User: A tyrosine on one of the target's helices meets both the framework and the loops of a nanobody. The target is the ribonuclease E inhibitor RraB from Gilliamella, or possibly one domain of it.

Target sequence: MKDQILLAQQNTLEIIENLLQDGSDPHALYIIEHHISSQHFDKLEKVAVEAYKLGYEATDPDEDIDDAGNAIIGFDIVAECPLDAKLINAQIEQIVTLANQFGVHYDGWGTYFEDGSDEIFDDIFEEETLH

Starting nanobody: QVQLVETGGGLVQPGGSLRLSCTASGFTFSRRSATWYRQAPGKQRELVAVIGYRTGYTNYTDSVRGRFTISRDNTKNMVYLQMNSLKPEDTAVYYCNVNRLDSWGQGTQVTVSS

Predicted complex (target, then binder):
């Protein structure tokens, strides 16, 4: 569990540095999306409710098919913050802890470029790929 | 086209009760967590209560736990907030929302005053 949090946090500083080099404004508030998935709607419901209690918001759940052909459901836990590694890593620790409490998967985080691009920058950690 | 309408606010004495209603049009509540927020003058909008979309799992901000009850009726596309044992610090405009909608209703004013 602690190792999973550290793996999820390992690239945060590099991701932020790349966004700043691409012209992102360091003083702006960014939408940070933490990706959550499970095969079980009831577990995802509980995670979304608890995320709201912690001060986050949640997106609509989307259904998809995983690599093995099984149904999988996902949604994002959303925060607004500056591009600050301490803030984002604190979110990661809190959200990975929450995901493990309810037995769902943390798939990484992403944000949009400030220029209005639809590009999503994600850091999907290795545990996701073993499903 | 998406619209949220909050009703049921009013002026009430401390210790009193109110029942707020939220109606949605242009979308359905099913599969979406529903929330109540409130905003007092000079403060940021804060979460009051949240209810899940499948089994009705709920949570509340600590200051209202045990006094407020969130509920939903997906067949009517409605969300409710029963507010009991009201205190002056509950005075605010109350807003409902679902997940992270960009659009907010006008809210409903709750005033708790002697």
């Amino acid at each position: 569990m602690k190792d999973q949090i550290l793996l999820a946090q390992q690239n945060t500083l590099e991701i932020i540095e790349n966004l700043l080099q691409d012209g992102s404004d360091p003083h702006a508030l960014y939408i940070i999306e933490h990706h959550i998935s499970s095969q079980h709607f009831d577990k995802l419901e509980k995670v979304a409710v608890e995320a709201y209690k912690l001060g986050y918001e949640a997106t609509d759940p989307d259904e998809d098919i995983d690599d093995a052909g099984n149904a999988i459901i996902g949604f994002d836990i959303v925060a607004e913050c500056p591009l600050d590694a301490k803030l984002i890593n604190a979110q990661i620790e809190q959200i990975v802890t929450l995901a493990n409490q309810f037995g769902v998967h943390y798939d990484g985080w992403g944000t949009y470029f400030e220029d209005g691009s639809d590009e999503i920058f994600d850091d999907i950690f290795e545990e996701e790929t073993l499903h | 086209q998406v619209q949220l309408v909050e009703t049921g606010g009013g002026l009430v004495q401390p210790g009193g009760s109110l029942r707020l209603s939220c109606t949605a049009s242009g979308f359905t509540f099913s599969r979406r967590s529903a929330t109540w927020y409130r905003q007092a003058p000079g403060k940021q909008r804060e979460l009051v209560a949240v209810i899940g979309y499948r089994t009705g799992y709920t949570n509340y901000t600590d200051s209202v736990r045990g006094r407020f009850t969130i509920s939903r009726d997906n067949t009517k596309n409605m969300v409710y907030l029963q507010m009991n044992s009201l205190k002056p610090e509950d005075t605010a405009v109350y807003y409902c929302n679902v997940n992270r909608l960009d659009s907010w209703g006008q809210g409903t004013q709750v005033t708790v005053s002697s």

What surrounds that tyrosine?

Advisor: It is the target's Y52, touched by binder T35, L47, V50 and N99, with each chain numbered sequentially rather than by an antibody scheme. The binder's CDR2 lies along target F41, E45 and V49, while CDR1 and CDR3 reach acidic loop residues, including E57 and D60. All structures and mutation effects here come from computer prediction, not measurement.

User: What does V50P+I51V+G56Y do in CDR2?

Advisor: Computed binding goes down sharply, and no reliable pose emerges. In the starting design, binder V50 rests on target V49 and Y52, and binder G56 has a backbone hydrogen bond with target E45. Proline could distort the strand, or tyrosine could crowd the helix, but this trial cannot separate them.

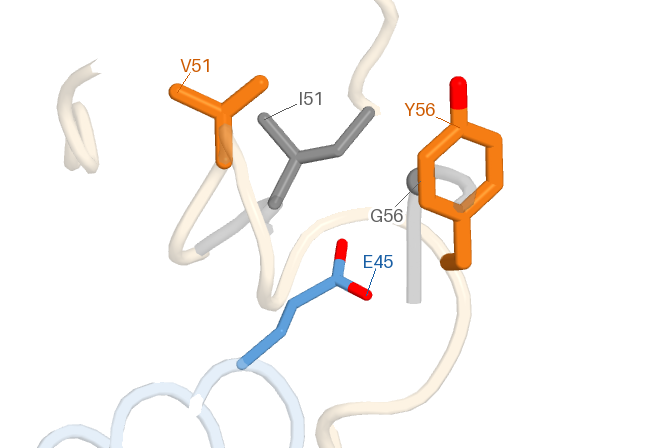
G56Y and I51V near target E45, overlaid on the earlier pose, with old side chains gray, new ones orange and target residues blue. Each close-up shows one of several predicted models, with close polar atoms joined by dashes; only those that persist from model to model count as bonds in the text.

User: And R100W in CDR3?

Advisor: The modelled interaction is essentially unchanged. The arginine's salt bridge with target E57 gives way to a tryptophan lying against target I31, E57, T59 and V78, with a main-chain hydrogen bond to A58. The gains and losses may cancel. The starting design remains the current lead.

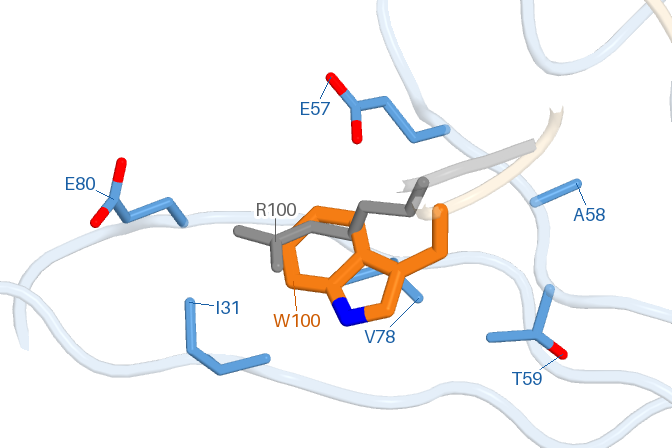
R100W among target I31, E57, A58, T59, V78 and E80.

User: What about S33F in CDR1?

Advisor: It is predicted to boost binding and becomes the current lead. Serine only grazes target A48 and Y52, whereas phenylalanine nestles among target E45, A48, V49, Y52, A58 and F75. The ring probably helps by covering a largely nonpolar hollow that serine leaves open.

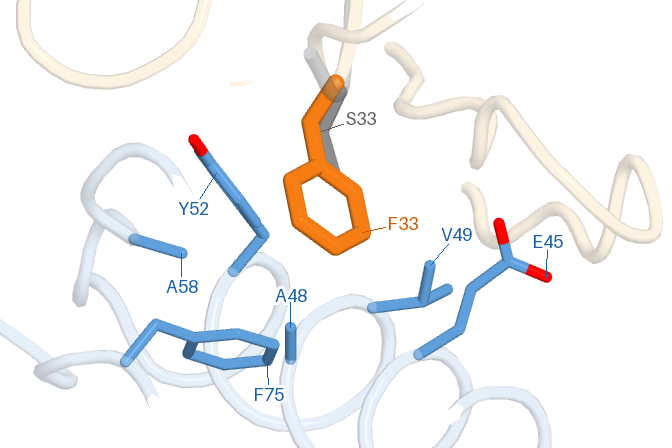
S33F among target E45, A48, V49, Y52, A58 and F75, with the old binder overlaid on the new pose.

User: How does R31P+V50I+G52W fare?

Advisor: This variant is predicted to bind far worse, with no dependable pose. Binder G52 sits just beside target E45 and V49, where there may be no room for tryptophan. Proline in CDR1 or extra bulk at binder position 50 could also contribute.

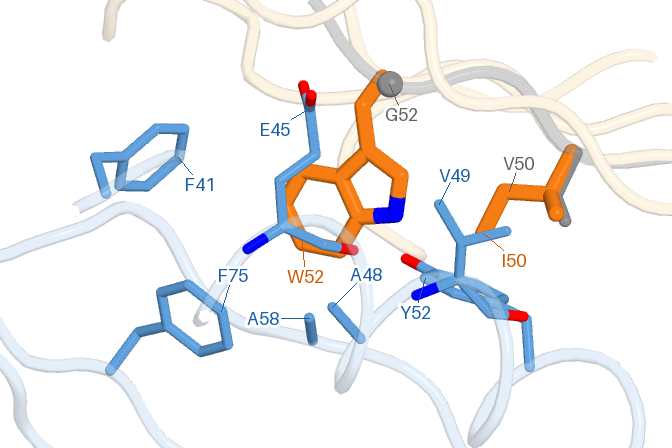
G52W and V50I near target E45, V49, Y52 and F75, overlaid on the earlier pose.

User: And F33N+Y53A+N99K?

Advisor: The modelled interaction gets much weaker, and the binder's placement becomes uncertain. The mutations remove the ring in the hollow, the tyrosine against target F41 and P61, and the asparagine that hydrogen-bonds to target D60. Any of these losses could matter.

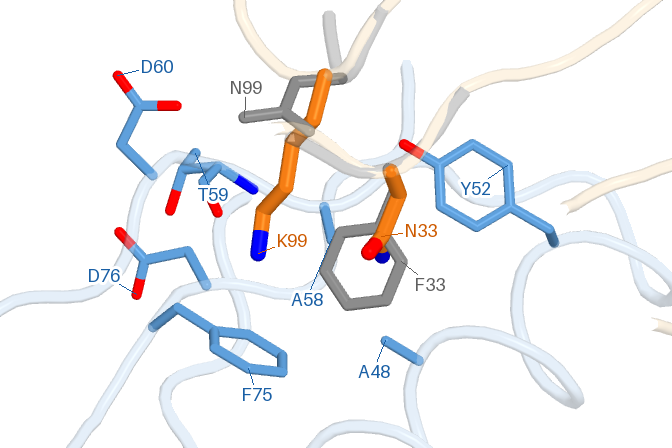
F33N and N99K near target Y52, D60 and F75, overlaid on the earlier pose.

User: What happens with R100P?

Advisor: It is predicted to diminish binding. Proline sits against target E57, A58 and V78, which arginine only brushes in the current lead, though binder Y57 loses its packing against target E50. The local contacts do not explain the decline; proline may restrict the CDR3 backbone unfavorably.

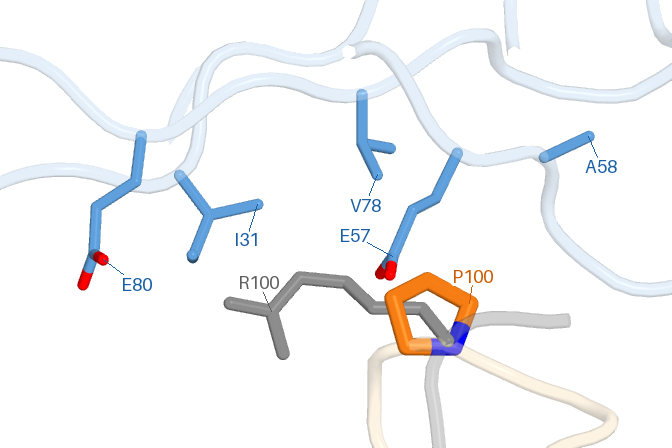
R100P near target I31, E57, A58, V78 and E80.

User: What does F27M do in CDR1?

Advisor: Computed binding goes down steeply. Neither residue touches the target consistently, so the contacts offer no explanation. Phenylalanine here often supports the fold of CDR1, which suggests an indirect effect.

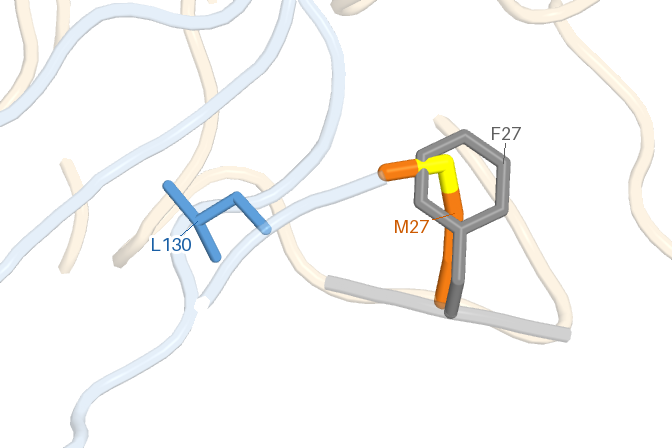
F27M shown with target L130.

User: And V50L+T58V+N59W?

Advisor: The design is predicted to bind much worse, and its pose is unresolved. Binder N59 normally hydrogen-bonds to target E50 and lies against K53, a polar setting that may suit tryptophan poorly. Leucine could also misfit against target V49 and Y52, so the cause stays open.

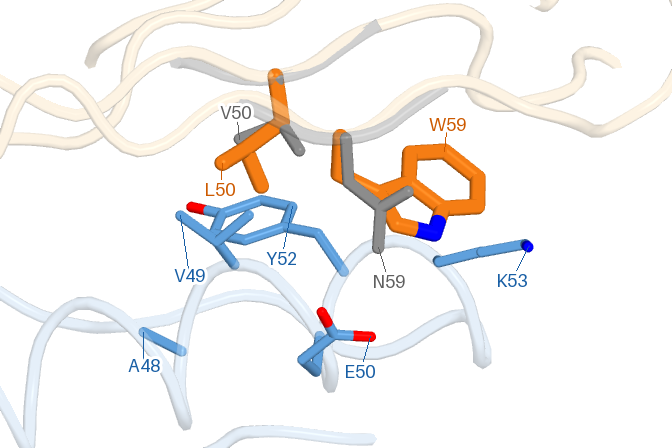
N59W and V50L near target V49, E50, Y52 and K53, overlaid on the earlier pose.

User: What about T55Y in CDR2?

Advisor: The modelled interaction gets stronger, making this the current lead. Threonine touches target D42 and hydrogen-bonds to E45. Tyrosine gives up the side-chain bond but keeps the backbone one, and spreads across target F41, D42 and E45. Binder Y57 also trades target E50 for D42 and E45. The broader cover over this end of the helix plausibly accounts for the gain.

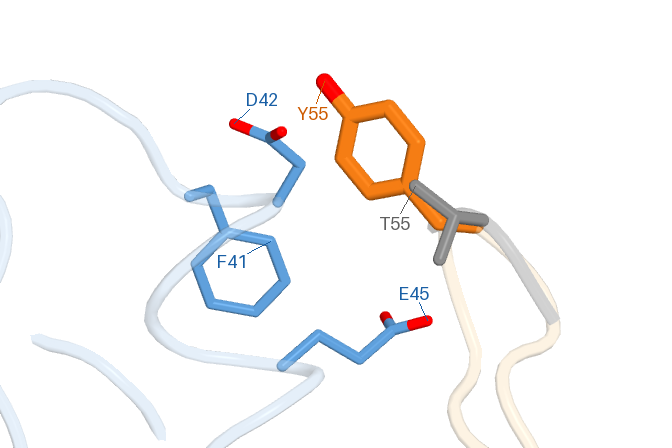
T55Y beside target F41, D42 and E45.

User: What if F33S restores the original serine?

Advisor: Computed binding goes down a long way, leaving no trustworthy pose. The ring against target A48, V49, Y52 and A58 is gone. The starting design does find a pose with serine, so the need for nonpolar contact here seems to depend on the rest of the binder.

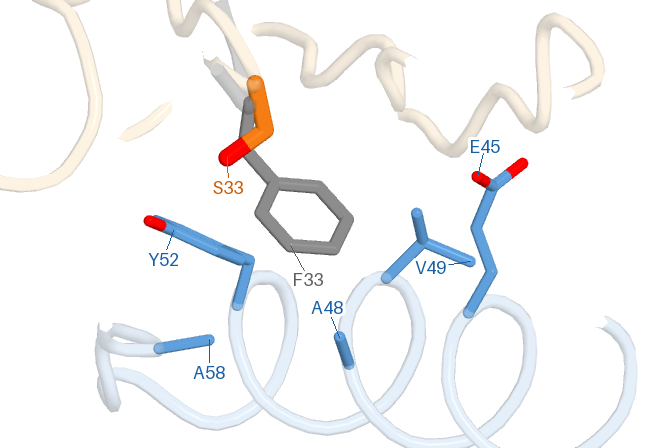
F33S near target E45, A48, V49, Y52 and A58, overlaid on the earlier pose.

User: And F33L+V50G+T58D?

Advisor: Together they are predicted to diminish binding severely, with no settled pose. Binder F33 and V50 both press on target V49 and Y52, so shrinking both may strip that patch, while aspartate adds negative charge near an acidic target. Leucine cannot be judged separately.

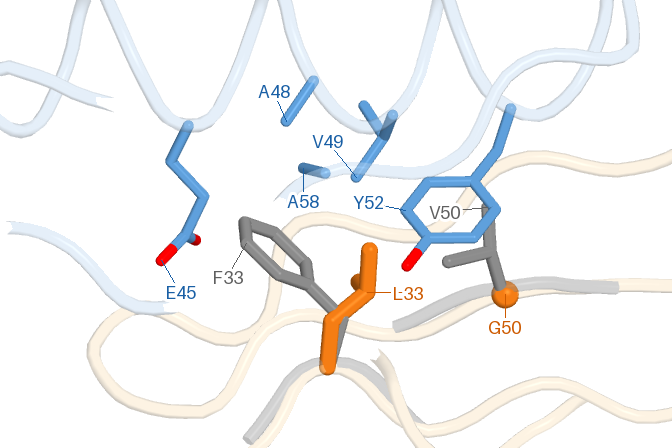
F33L and V50G near target A48, V49 and Y52, overlaid on the earlier pose.

User: How does R31N+Y53L+R100W do?

Advisor: Computed binding goes up, and all three mutations enter the current lead. Binder N31 takes over the contact with target F41 and P61 from binder Y53, whose replacement only skims target E45. Binder W100 lies against target I31, E57 and V78 and forms a main-chain bond with A58. Binder Y37 gains a hydrogen bond to target E57, while binder N99 loses one to target D60. R100W alone is neutral in the starting design, and no single mutation can be credited here.

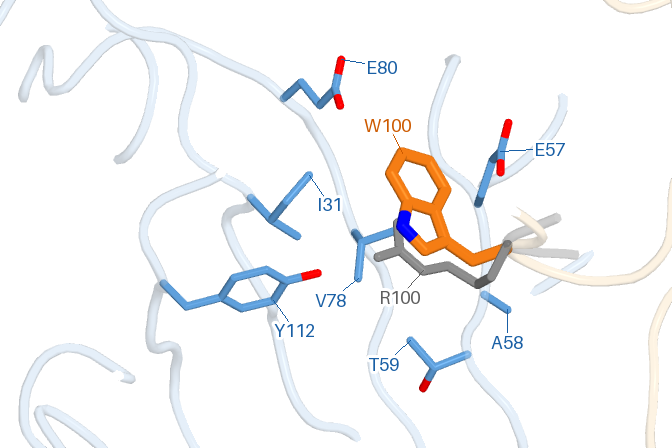
R100W among target I31, E57, A58, T59 and V78.

User: What about L53F+G56P+Y57V?

Advisor: The modelled interaction gets weaker. Binder F53 reaches target F41 and P61, but binder N31 loses them. Proline, which has no backbone NH, drops the glycine's hydrogen bond with target E45, and valine touches target V49 instead of D42. The lost bond is one possible cause among several.

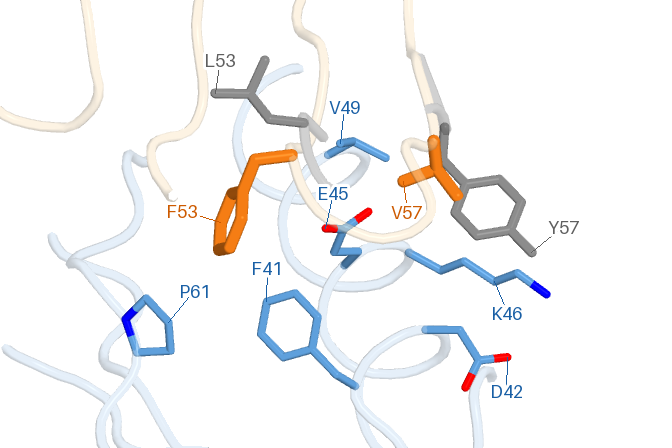
Y57V and L53F near target F41, E45, K46, V49 and P61.

User: And N31D+V50S+Y55F?

Advisor: This combination is predicted to bind far worse. Binder F55 keeps the tyrosine's contacts, but binder D31 loses target P61 and brings a negative charge toward the acidic loop. Binder S50 swaps packing on target V49 for a hydrogen bond to its backbone, and binder F33 also leaves that valine. Charge repulsion and lost nonpolar cover are both plausible.

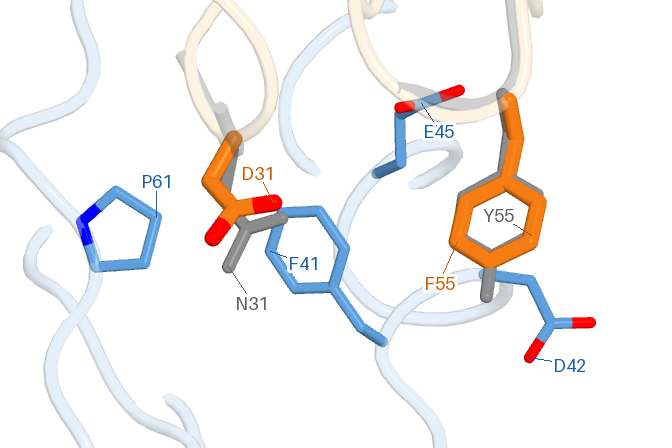
Y55F and N31D near target F41, D42, E45 and P61.

User: What does N31T do?

Advisor: Computed binding holds about level, so the current lead keeps asparagine. Threonine also rests on target F41 and P61, although binder W100 slips off target I31. Either small, neutral side chain seems to fit.

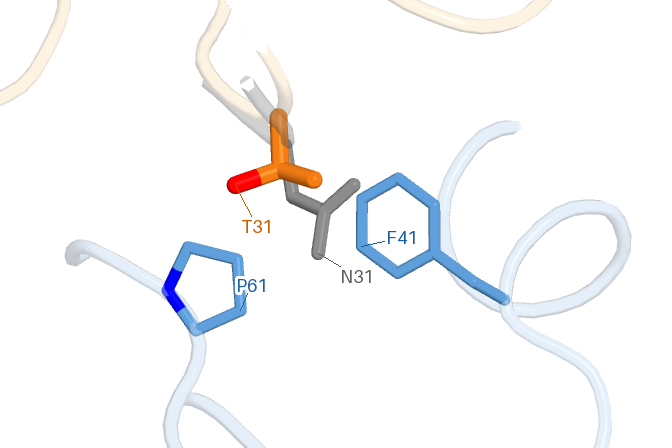
N31T beside target F41 and P61.

User: And F33V?

Advisor: The design is predicted to bind about as well, and F33 stays. Of the ring's partners, valine keeps only target Y52, to which binder N99 gains a backbone hydrogen bond. The contacts do not explain why losing so much costs so little. A small nonpolar residue may suffice with the newer mutations present, though serine is untested alongside them.

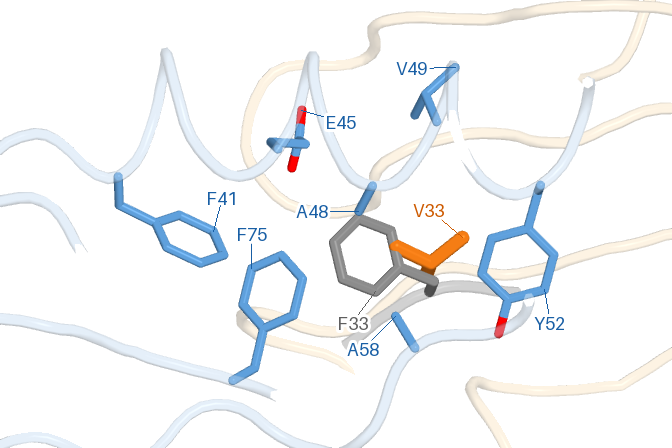
F33V near target A48, V49, Y52, A58 and F75.

User: What about Y57S in CDR2?

Advisor: The modelled interaction barely changes, and the current lead stands. Serine loses target D42 but still touches E45 and K46, reaches V49 and adds hydrogen bonds with E45. Those may compensate for the missing ring.

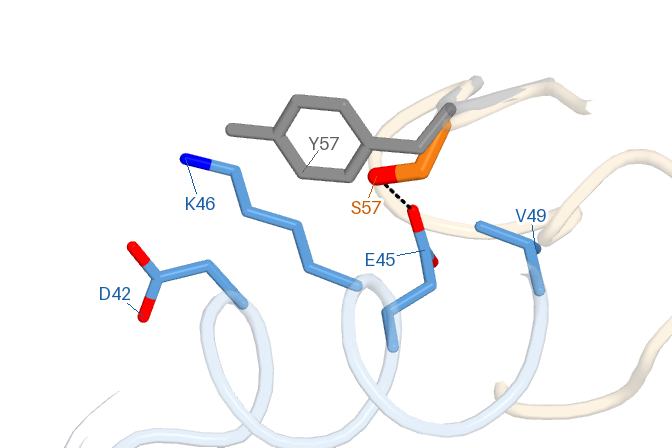
Y57S near target D42, E45, K46 and V49.

User: And R32H+Y55I+T58K?

Advisor: Computed binding goes down. Histidine forfeits the arginine's salt bridge with target D60, and isoleucine touches target K46 instead of F41. Lysine, like threonine, hardly meets target V49. The lost charge pair or the lost aromatic contact could be responsible.

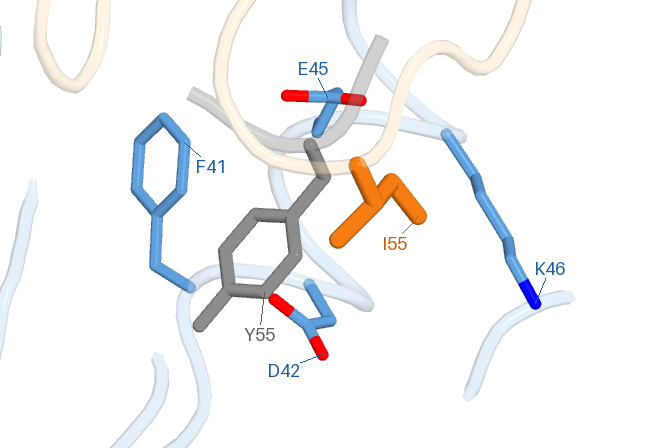
Y55I near target F41, D42, E45 and K46.

User: Which design is best overall?

Advisor: The current lead, carrying R31N+S33F+Y53L+T55Y+R100W, is predicted to bind far better than the start, with a confidently modelled interface.

Its sequence: QVQLVETGGGLVQPGGSLRLSCTASGFTFSNRFATWYRQAPGKQRELVAVIGLRYGYTNYTDSVRGRFTISRDNTKNMVYLQMNSLKPEDTAVYYCNVNWLDSWGQGTQVTVSS

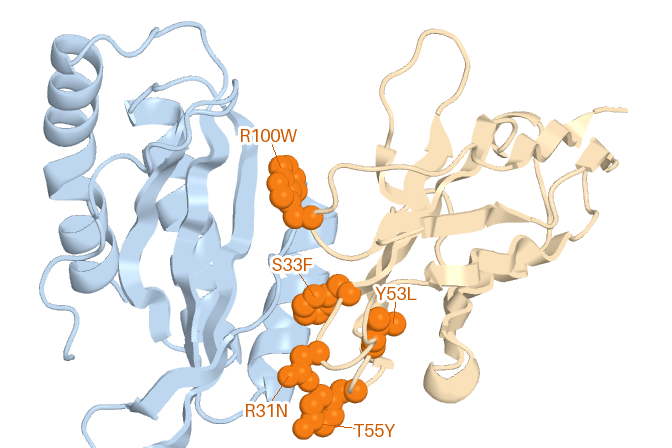
The whole final complex, with the target pale blue, the binder pale orange and side chains that differ from the start as orange spheres.

User: What does this target want from a binder?

Advisor: The predictions favor nonpolar cover over target A48, V49 and Y52, supplied by binder F33 and V50. Valine can replace F33 in the best design, whereas serine fares poorly in an earlier one. They also favor tyrosine at binder position 55, lying across target F41, D42 and E45.

Around that core, the favored design has a small neutral residue at binder position 31 against target F41 and P61, arginine at binder position 32 paired with target D60, and tryptophan at binder position 100 against target I31, E57 and V78, though their separate contributions are uncertain. Binder position 57 accepts tyrosine or serine.

The predictions argue against R100P and F27M, even though binder F27 makes no steady target contact. Every trial that changes binder V50, G52 or G56 also lowers computed binding, but always alongside other mutations, so keeping that valine and both glycines is a reasonable precaution.